# Shaping a nanobody against a Listeria Tox-MPTase4 protein

The target is a Tox-MPTase4 domain-containing protein from Listeria.

Target sequence: MEVVQKGDGTLAYAPKSDFHSPQLNIDGNASYSALMHEQQHYLDDLANGFPGNEFNFQVTNRLKSEFHAYMKEIKIAEQAGNKILANQLFENYIREKNQILYGVSNY

Starting nanobody, numbered sequentially along the chain: QVQLQESGGGLVQPGGSLRLSCAASGSTVSTSIVGWYRQAPGKQREPVAISLLGGITVYAEPVKGRFTISRDNAQNKVYLQMNSLKPEDTAVYYCWLHTKALGRGSWGQGTQVTVSS

In silico complex, binder last:
Amino acid sequence: MEVVQKGDGTLAYAPKSDFHSPQLNIDGNASYSALMHEQQHYLDDLANGFPGNEFNFQVTNRLKSEFHAYMKEIKIAEQAGNKILANQLFENYIREKNQILYGVSNY
Amino acid sequence: QVQLQESGGGLVQPGGSLRLSCAASGSTVSTSIVGWYRQAPGKQREPVAISLLGGITVYAEPVKGRFTISRDNAQNKVYLQMNSLKPEDTAVYYCWLHTKALGRGSWGQGTQVTVSS
């Protein structure tokens, strides 16, 4: 896995493609919670043997990976006693889940 | 309050080596995400090497095989060993640290590395 910064303020894990190995795009000013979210995507991809983009485009796999990543963030917020952030993260998870299940029709 | 102090920068010829050091206080290196960023004149600051939790290290493609990030947990320090230096490596190098208790990552003031013949 390589580390990059694309200059657009993005914080993301990118699975391997024909053009690159797995990439972790890190904005050094991102929150700890956001960094742990993207690290969880790497850990899930590692556990699956880095199967590439086709596997990750399957809806059930996207739902599992986002659930794991948001639950990591929510747990961190709860351990810190930050109920407001934990609730906001849960709302963000629900929004992401609906985007995955229904696409843009739920905007 | 987390404070990070870099040292070890300087002027070096192409093909040379430097070891950057970062002394951390106010946080524990062994339980933190740590790394090095660099900024060349007129360019955005970019990651060079990051040591994640769980023994995972990641490098920018231009430095793979030449640079090595490491930790000294007993002294609460982070290092960047830079070998086979190239003029393109000329930049200010920043130590970076992030941990569960921080809202944002912490930055050092930077140390200049200049690779020139």
């Amino acid at each position: 896995m390589e580390v990059v910064q694309k200059g657009d303020g993005t914080l993301a894990y990118a699975p391997k493609s024909d053009f690159h190995s797995p990439q972790l795009n890190i904005d050094g000013n991102a929150s700890y919670s956001a960094l742990m979210h993207e690290q969880q995507h790497y850990l899930d991809d590692l556990a699956n043997g880095f199967p590439g983009n086709e596997f990750n485009f399957q809806v059930t796999n996207r739902l599992k990976s986002e659930f794991h990543a948001y639950m990591k963030e929510i747990k961190i917020a709860e351990q810190a006693g930050n109920k407001i952030l934990a609730n906001q993260l849960f709302e963000n998870y629900i929004r992401e889940k609906n985007q995955i299940l229904y696409g843009v029709s739920n905007y | 309050q987390v404070q990070l102090q870099e040292s070890g920068g300087g002027l070096v010829q192409p093909g040379g080596s430097l070891r950057l050091s970062c002394a951390a206080s106010g946080s524990t290196v062994s339980t933190s995400i740590v790394g090095w960023y660099r900024q060349a004149p007129g360019k955005q600051r970019e990651p060079v090497a990051i040591s994640l939790l769980g023994g995972i290290t990641v490098y920018a493609e231009p430095v793979k095989g030449r640079f090595t990030i490491s930790r000294d947990n007993a002294q609460n320090k982070v290092y960047l060993q830079m070998n086979s230096l190239k003029p393109e490596d000329t930049a200010v190098y920043y130590c970076w640290l992030h941990t569960k208790a921080l809202g944002r990552g912490s930055w050092g003031q930077g140390t200049q590395v200049t690779v020139s013949s």

Every structure here is modelled, and every verdict on binding is a prediction drawn from those models, not a measurement.

## CDR1 and CDR2

The first candidate is p.Ile33Thr + p.Leu53Val. Binder Ile33 rests against target Tyr32 and Met36, while binder Leu53 only grazes target Tyr32 and Gln39. Which is predicted to bind more tightly, this candidate or the starting design?

Result: The starting design, by far, so it remains the running best. The candidate has no reliable bound structure. Polar threonine may weaken a hydrophobic contact, but the two substitutions are not separated here.

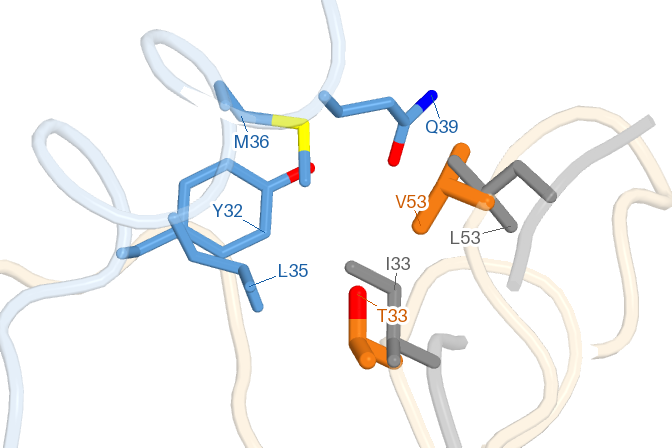
Close-up of p.Ile33Thr + p.Leu53Val, with old side chains gray, new ones orange, and target Tyr32, Leu35, Met36 and Gln39 blue. Here and below, any dashes link polar atoms that lie close in one sampled model; the text goes by what most predictions agree on, which may be fewer bonds.

Binder Ile56 lies against target Tyr42, and binder Tyr59 shares a backbone hydrogen bond with target Val3. Does p.Ile56Asn + p.Tyr59Lys tend to improve or spoil binding?

Result: It spoils predicted binding badly, leaving no trustworthy pose. Asparagine is probably a poor partner for the target's aromatic ring, though the new lysine could share the blame.

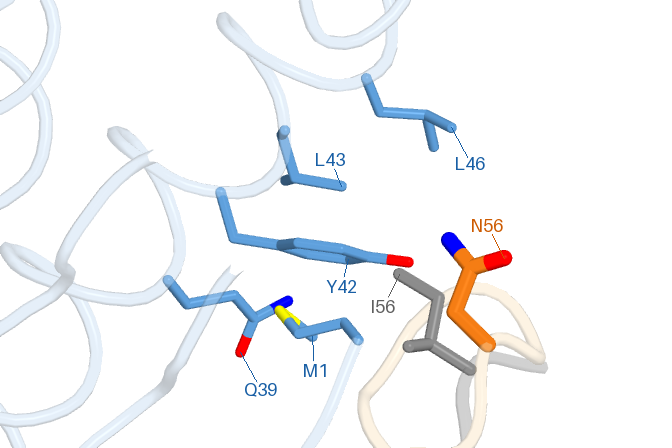
The p.Ile56Asn substitution beside target Gln39, Tyr42 and Leu43.

Binder Leu53 sits just within reach of target Tyr32 and Gln39. Does p.Leu53Ile hurt or help?

Result: Neither, in the model, so it is not kept. Isoleucine meets target Met36, and its backbone hydrogen-bonds to target Gln39, but binder Trp107 loses its bond to target Asn29. The gains and the loss may cancel.

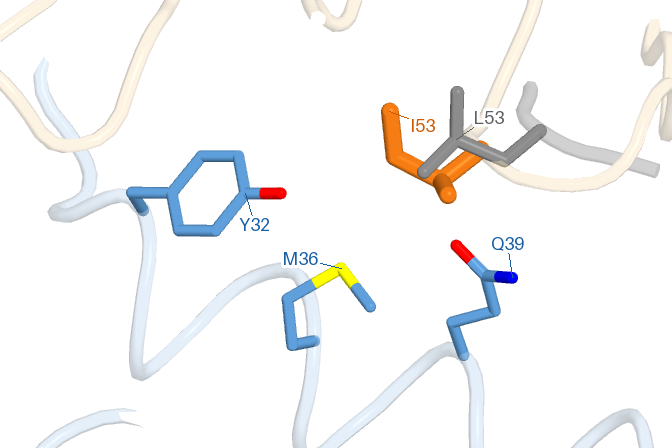
The p.Leu53Ile substitution with target Tyr32, Met36 and Gln39.

Would p.Leu53Tyr, which puts an aromatic ring at the same lightly engaged position, be a step backward?

Result: Yes, predicted binding worsens. The candidate cannot be placed with confidence, possibly because a rigid ring is too bulky beside the target helix.

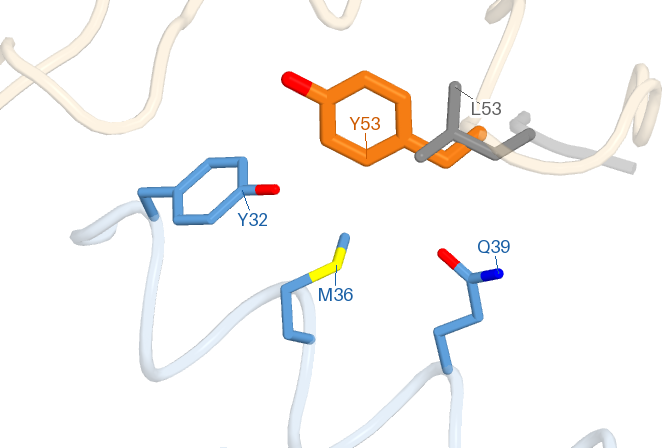
The p.Leu53Tyr substitution with target Tyr32, Met36 and Gln39.

With p.Leu53Phe, the leucine near target Tyr32 and Gln39 becomes a ring without a hydroxyl. Which should bind more tightly, this candidate or the running best?

Result: The running best is predicted to. Again no dependable pose emerges. Since both aromatics fare worse, size or shape is a likelier problem than tyrosine's polarity.

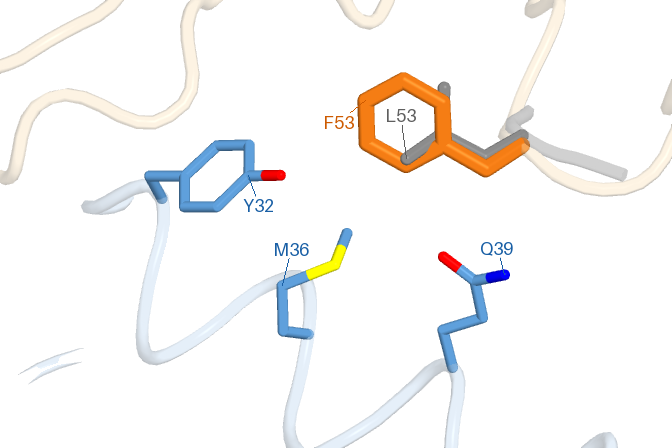
The p.Leu53Phe substitution with target Tyr32, Met36 and Gln39.

Binder Tyr59 pairs with target Val3 through its backbone. Is p.Tyr59Ile likely to improve or spoil binding?

Result: It is predicted to do neither and is set aside. The backbone pairing extends to target Met1, while other contacts come and go. A bond between main chains probably depends little on this side chain.

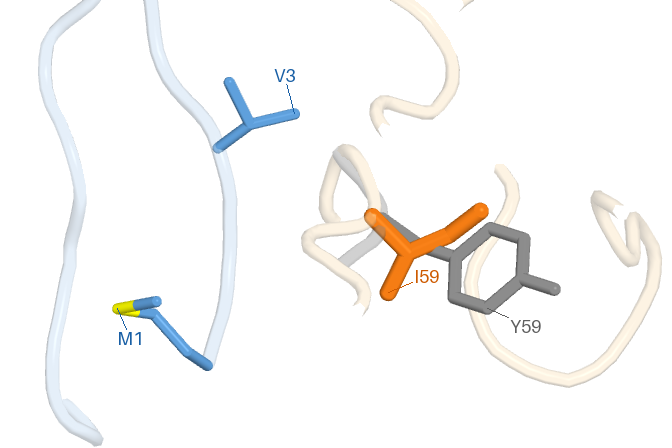
The p.Tyr59Ile substitution near target Met1 and Val3.

## CDR3 and CDR2

Binder Gly103, in CDR3, skims target Ser31 and Tyr32. Does p.Gly103Leu help or hurt?

Result: Neither, by prediction, and the starting design stays the running best. Leucine only brushes target Ser31, so the added bulk apparently finds no pocket.

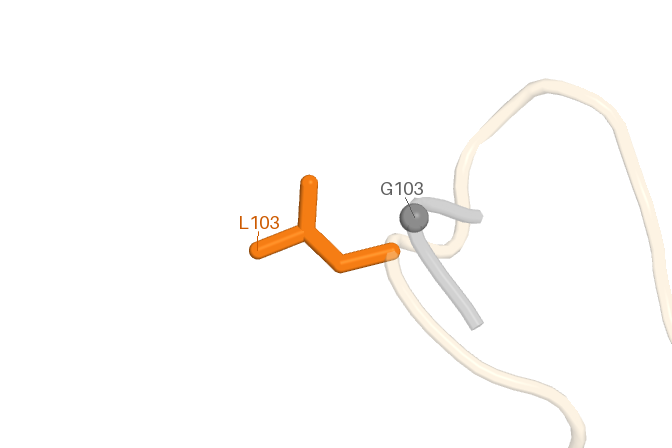
The p.Gly103Leu substitution, with no target residue close enough to draw.

Binder Leu53 makes glancing contact with target Tyr32 and Gln39, as binder Arg104 does with target Asn29 and Ala30. Would p.Leu53Val + p.Arg104Pro set the binder back?

Result: No, it is a predicted step forward, and both substitutions enter the running best. Valine settles against target Met36, with a backbone hydrogen bond to target Gln39, while proline makes no lasting contact. Among other shifts, binder Arg45 gains a backbone bond to target Gln5, and binder Tyr37 loses its bond to target Gly28. Compact valine may suit the helix and proline may stiffen CDR3, but neither can be credited alone.

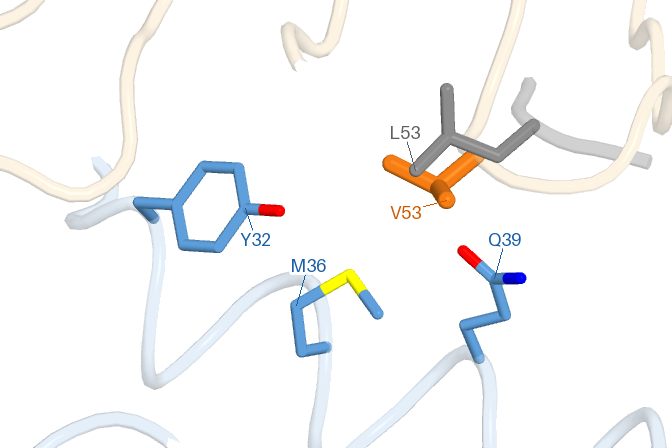
The p.Leu53Val substitution with target Tyr32, Met36 and Gln39.

## CDR2 and the target's strands

Binder Leu52 bridges target Leu24, on a strand, and target Gln39, on a helix. Which should bind more tightly, p.Leu52Val or the running best?

Result: The running best, by a wide predicted margin. The candidate has no convincing pose. Valine is still hydrophobic, but may be too short to span that gap.

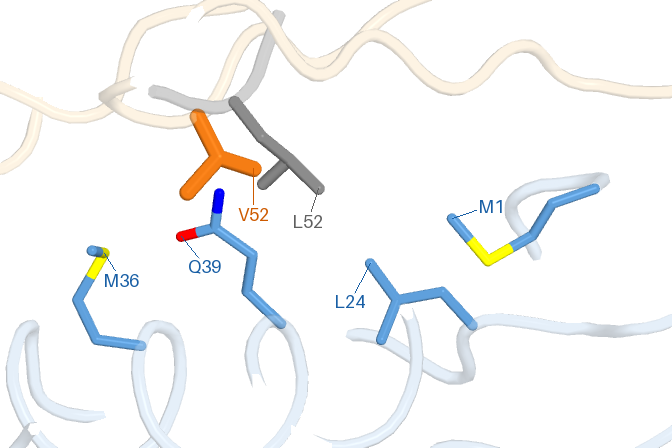
The p.Leu52Val substitution among target Met1, Leu24, Met36 and Gln39.

Binder Ile50 presses against target Ile26. Would you expect p.Ile50Gly to improve or spoil binding?

Result: It is predicted to spoil it severely, and the bound arrangement becomes uncertain. Removing the side chain probably leaves a cavity and may loosen the binder's own strand.

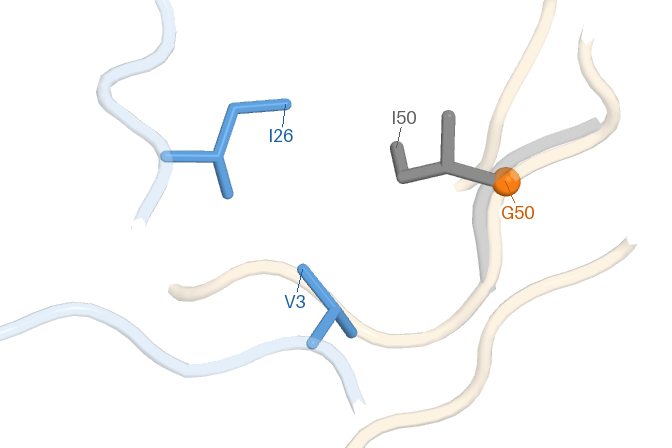
The p.Ile50Gly candidate laid onto the earlier design's pose, with target Val3 and Ile26.

Binder Tyr59 still hydrogen-bonds to the backbone of target Val3. Does p.Tyr59Gln hurt or help?

Result: Neither, as computed, so tyrosine stays. Glutamine keeps the same bond, which supports the idea that the main chain does the work here.

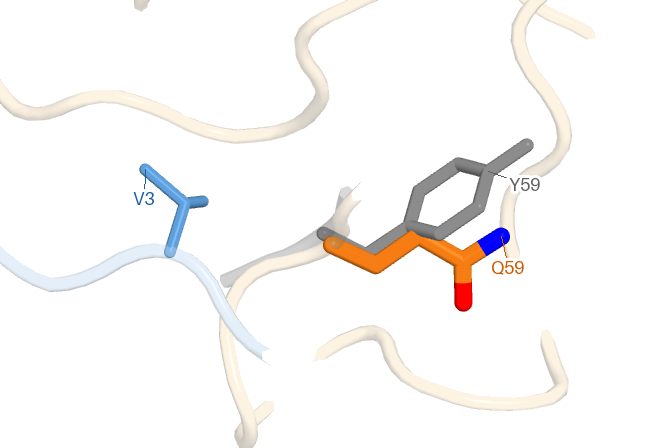
The p.Tyr59Gln substitution beside target Val3.

## The loops facing the target's helices

Binder Thr31, in CDR1, just reaches target Tyr32. Would p.Thr31Tyr be a step backward?

Result: No, the prediction is more like standing still, and it is not kept. The new ring also only grazes target Tyr32, suggesting a peripheral side chain.

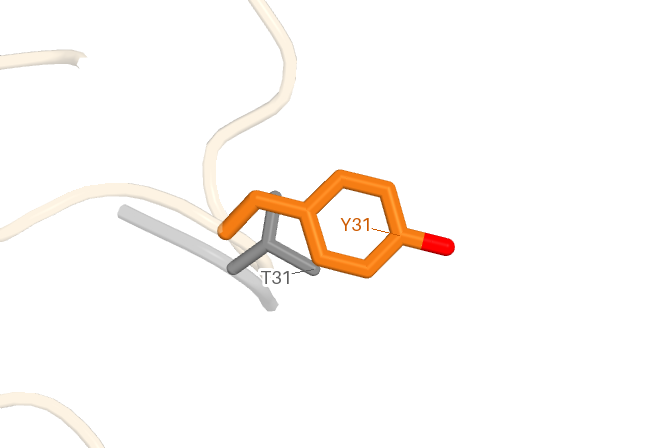
The p.Thr31Tyr substitution, with no target residue near enough to show.

Binder Ile33 now nestles against target Tyr32 and Leu35, while binder Thr99 brushes target Tyr32. Which should bind more tightly, p.Ile33Leu + p.Thr99Ile or the running best?

Result: The prediction strongly favors the running best, and the candidate lacks a reliable pose. Both candidates that replace binder Ile33 fare very badly, hinting that its shape matters, but each carries a second substitution.

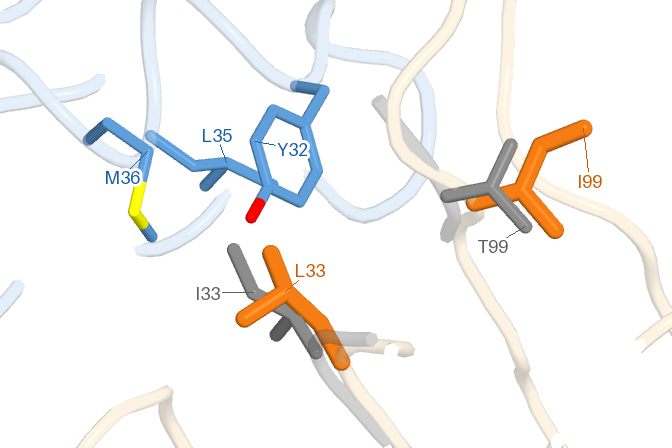
The p.Ile33Leu + p.Thr99Ile pair with target Tyr32, Leu35 and Met36.

Binder Leu52 lies against target Leu24 and Gln39. Does p.Leu52Asn, similar in size but polar, tend to improve or spoil binding?

Result: It greatly spoils predicted binding, with no credible complex to inspect. Together with the valine result, this suggests that the position needs both reach and hydrophobicity.

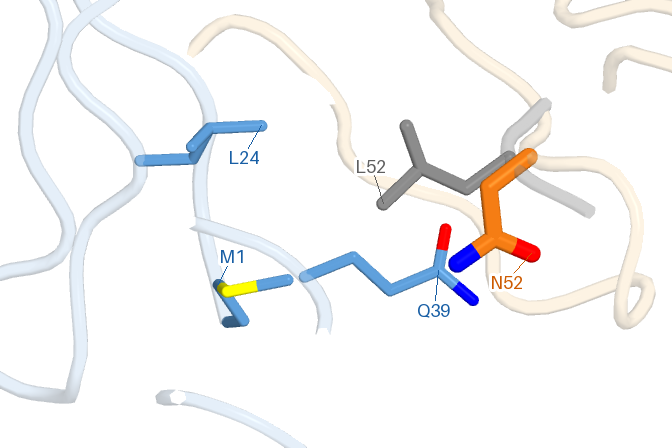
The p.Leu52Asn candidate laid onto the earlier design's pose, with target Met1, Leu24 and Gln39.

Binder Leu102 makes faint contact with target Asn82 and Leu85. Does p.Leu102Tyr help or hurt?

Result: Neither, according to the model, and leucine stays. Tyrosine leans more firmly on target Leu85, but that contact may be too peripheral to matter.

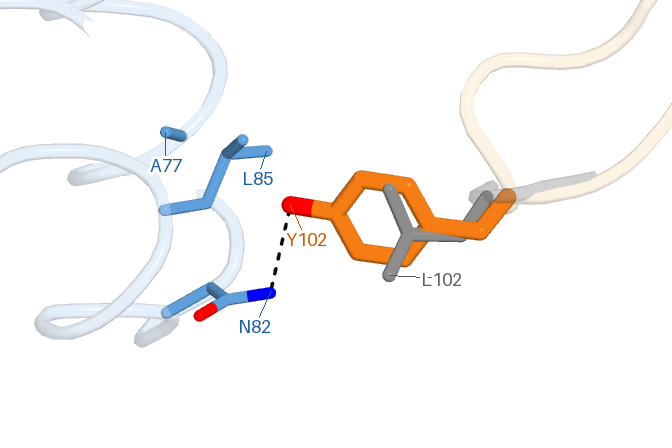
The p.Leu102Tyr substitution near target Ala77, Asn82 and Leu85.

Binder His98, in CDR3, hydrogen-bonds to the backbone of target Ala30 and Tyr32 and rests on target Ser31 and Tyr32. Would p.His98Leu be a step backward?

Result: No, predicted binding improves, and this becomes the running best. Leucine keeps the packing without the hydrogen bonds, and binder Trp96 loses contact with target Leu35. The contacts do not explain the gain. Perhaps histidine's bonds fail to repay the cost of taking a polar ring out of water.

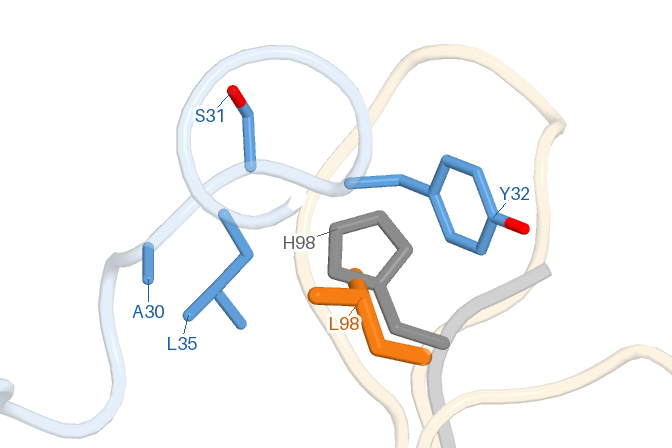
The p.His98Leu substitution with target Ala30, Ser31, Tyr32 and Leu35.

## The target's N-terminal strand and the base of CDR3

Binder Val58 sits against target Met1 and Val3. Which should bind more tightly, p.Val58Glu or the running best?

Result: The running best is far ahead in predicted binding, and the candidate finds no dependable pose. Glutamate probably brings a charge onto a nonpolar patch, and nearby target Glu2 may repel it.

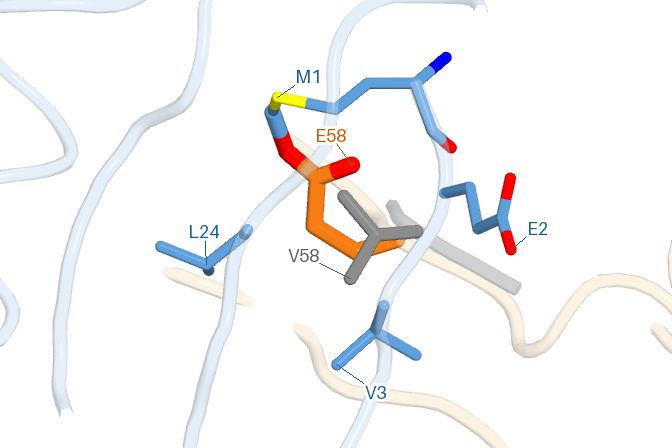
The p.Val58Glu substitution with target Met1, Glu2, Val3 and Leu24.

Binder Leu98 touches target Ser31 and Tyr32. Is p.Leu98Ala likely to improve or spoil binding?

Result: The model suggests neither, so leucine is retained. Alanine contacts only target Tyr32, but binder Trp96 gains a bond to target Gly28 and packing against target Leu35, and binder Pro104 reaches target Asn29. These neighbors may compensate for the smaller side chain.

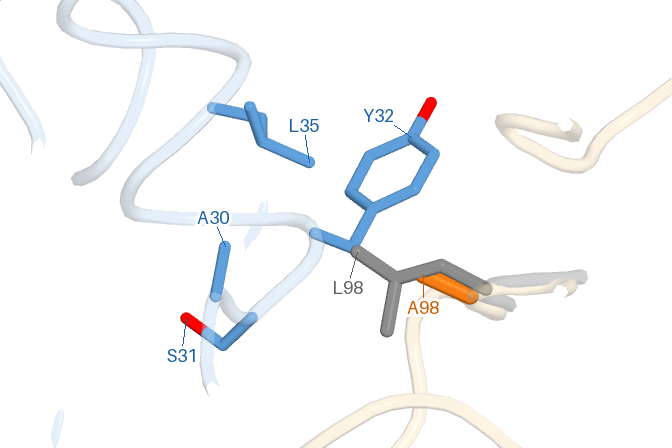
The p.Leu98Ala substitution with target Ala30, Ser31, Tyr32 and Leu35.

The p.Val58Ala substitution shortens the binder side chain lying against target Met1 and Val3. Does it hurt or help?

Result: It helps predicted binding and is carried forward. Alanine keeps both contacts, and binder Tyr59 gains a backbone hydrogen bond with target Met1. The smaller side chain may let the two strands draw closer.

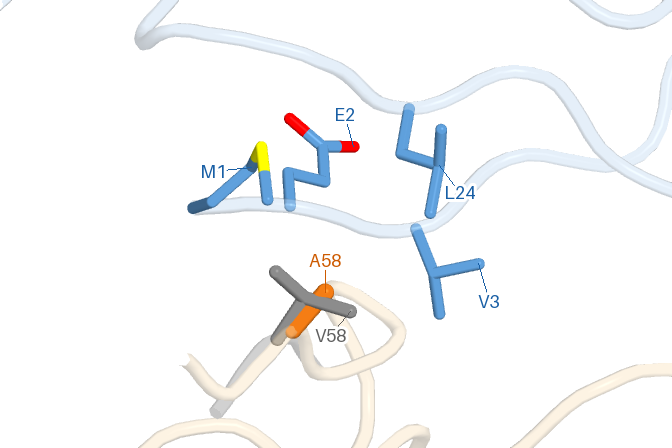
The p.Val58Ala substitution with target Met1, Glu2, Val3 and Leu24.

## The whole interface

The best design overall carries p.Leu53Val + p.Val58Ala + p.His98Leu + p.Arg104Pro. It is predicted to bind far better than the start, and its interface is modelled with confidence.

Final sequence: QVQLQESGGGLVQPGGSLRLSCAASGSTVSTSIVGWYRQAPGKQREPVAISLVGGITAYAEPVKGRFTISRDNAQNKVYLQMNSLKPEDTAVYYCWLLTKALGPGSWGQGTQVTVSS

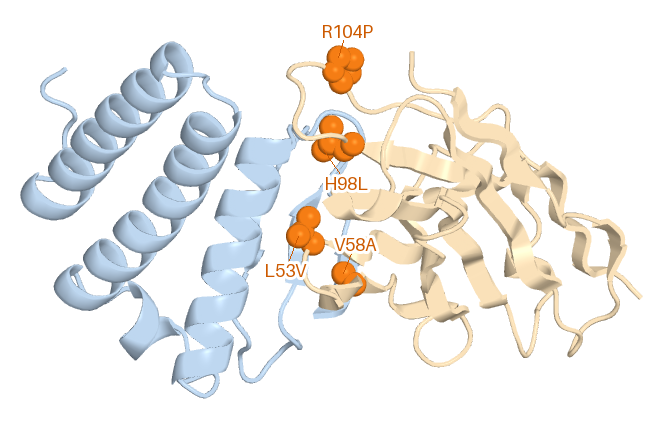
The final complex, with the target pale blue, the binder pale orange, and side chains that differ from the start as orange spheres.

What does this target want from a binder? The predictions favor well-fitted aliphatic side chains along the target helix from Tyr32 to Leu43. On the binder, that means leucine at 52 and, on the less certain evidence of paired substitutions, isoleucine at 33 and 56 and valine at 53, the last accompanied by proline at 104. At binder position 98, leucine is preferred to histidine, and alanine does about as well as leucine.

Along the target's N-terminal strand, the predictions favor a small nonpolar residue at binder position 58 and backbone pairing at 59, where several side chains serve. Extra bulk at binder positions 31, 102 and 103 brings no clear benefit. The binder changes they disfavor are aromatics at 53, a shorter or polar residue at 52, glycine in place of Ile50, and a negative charge at 58.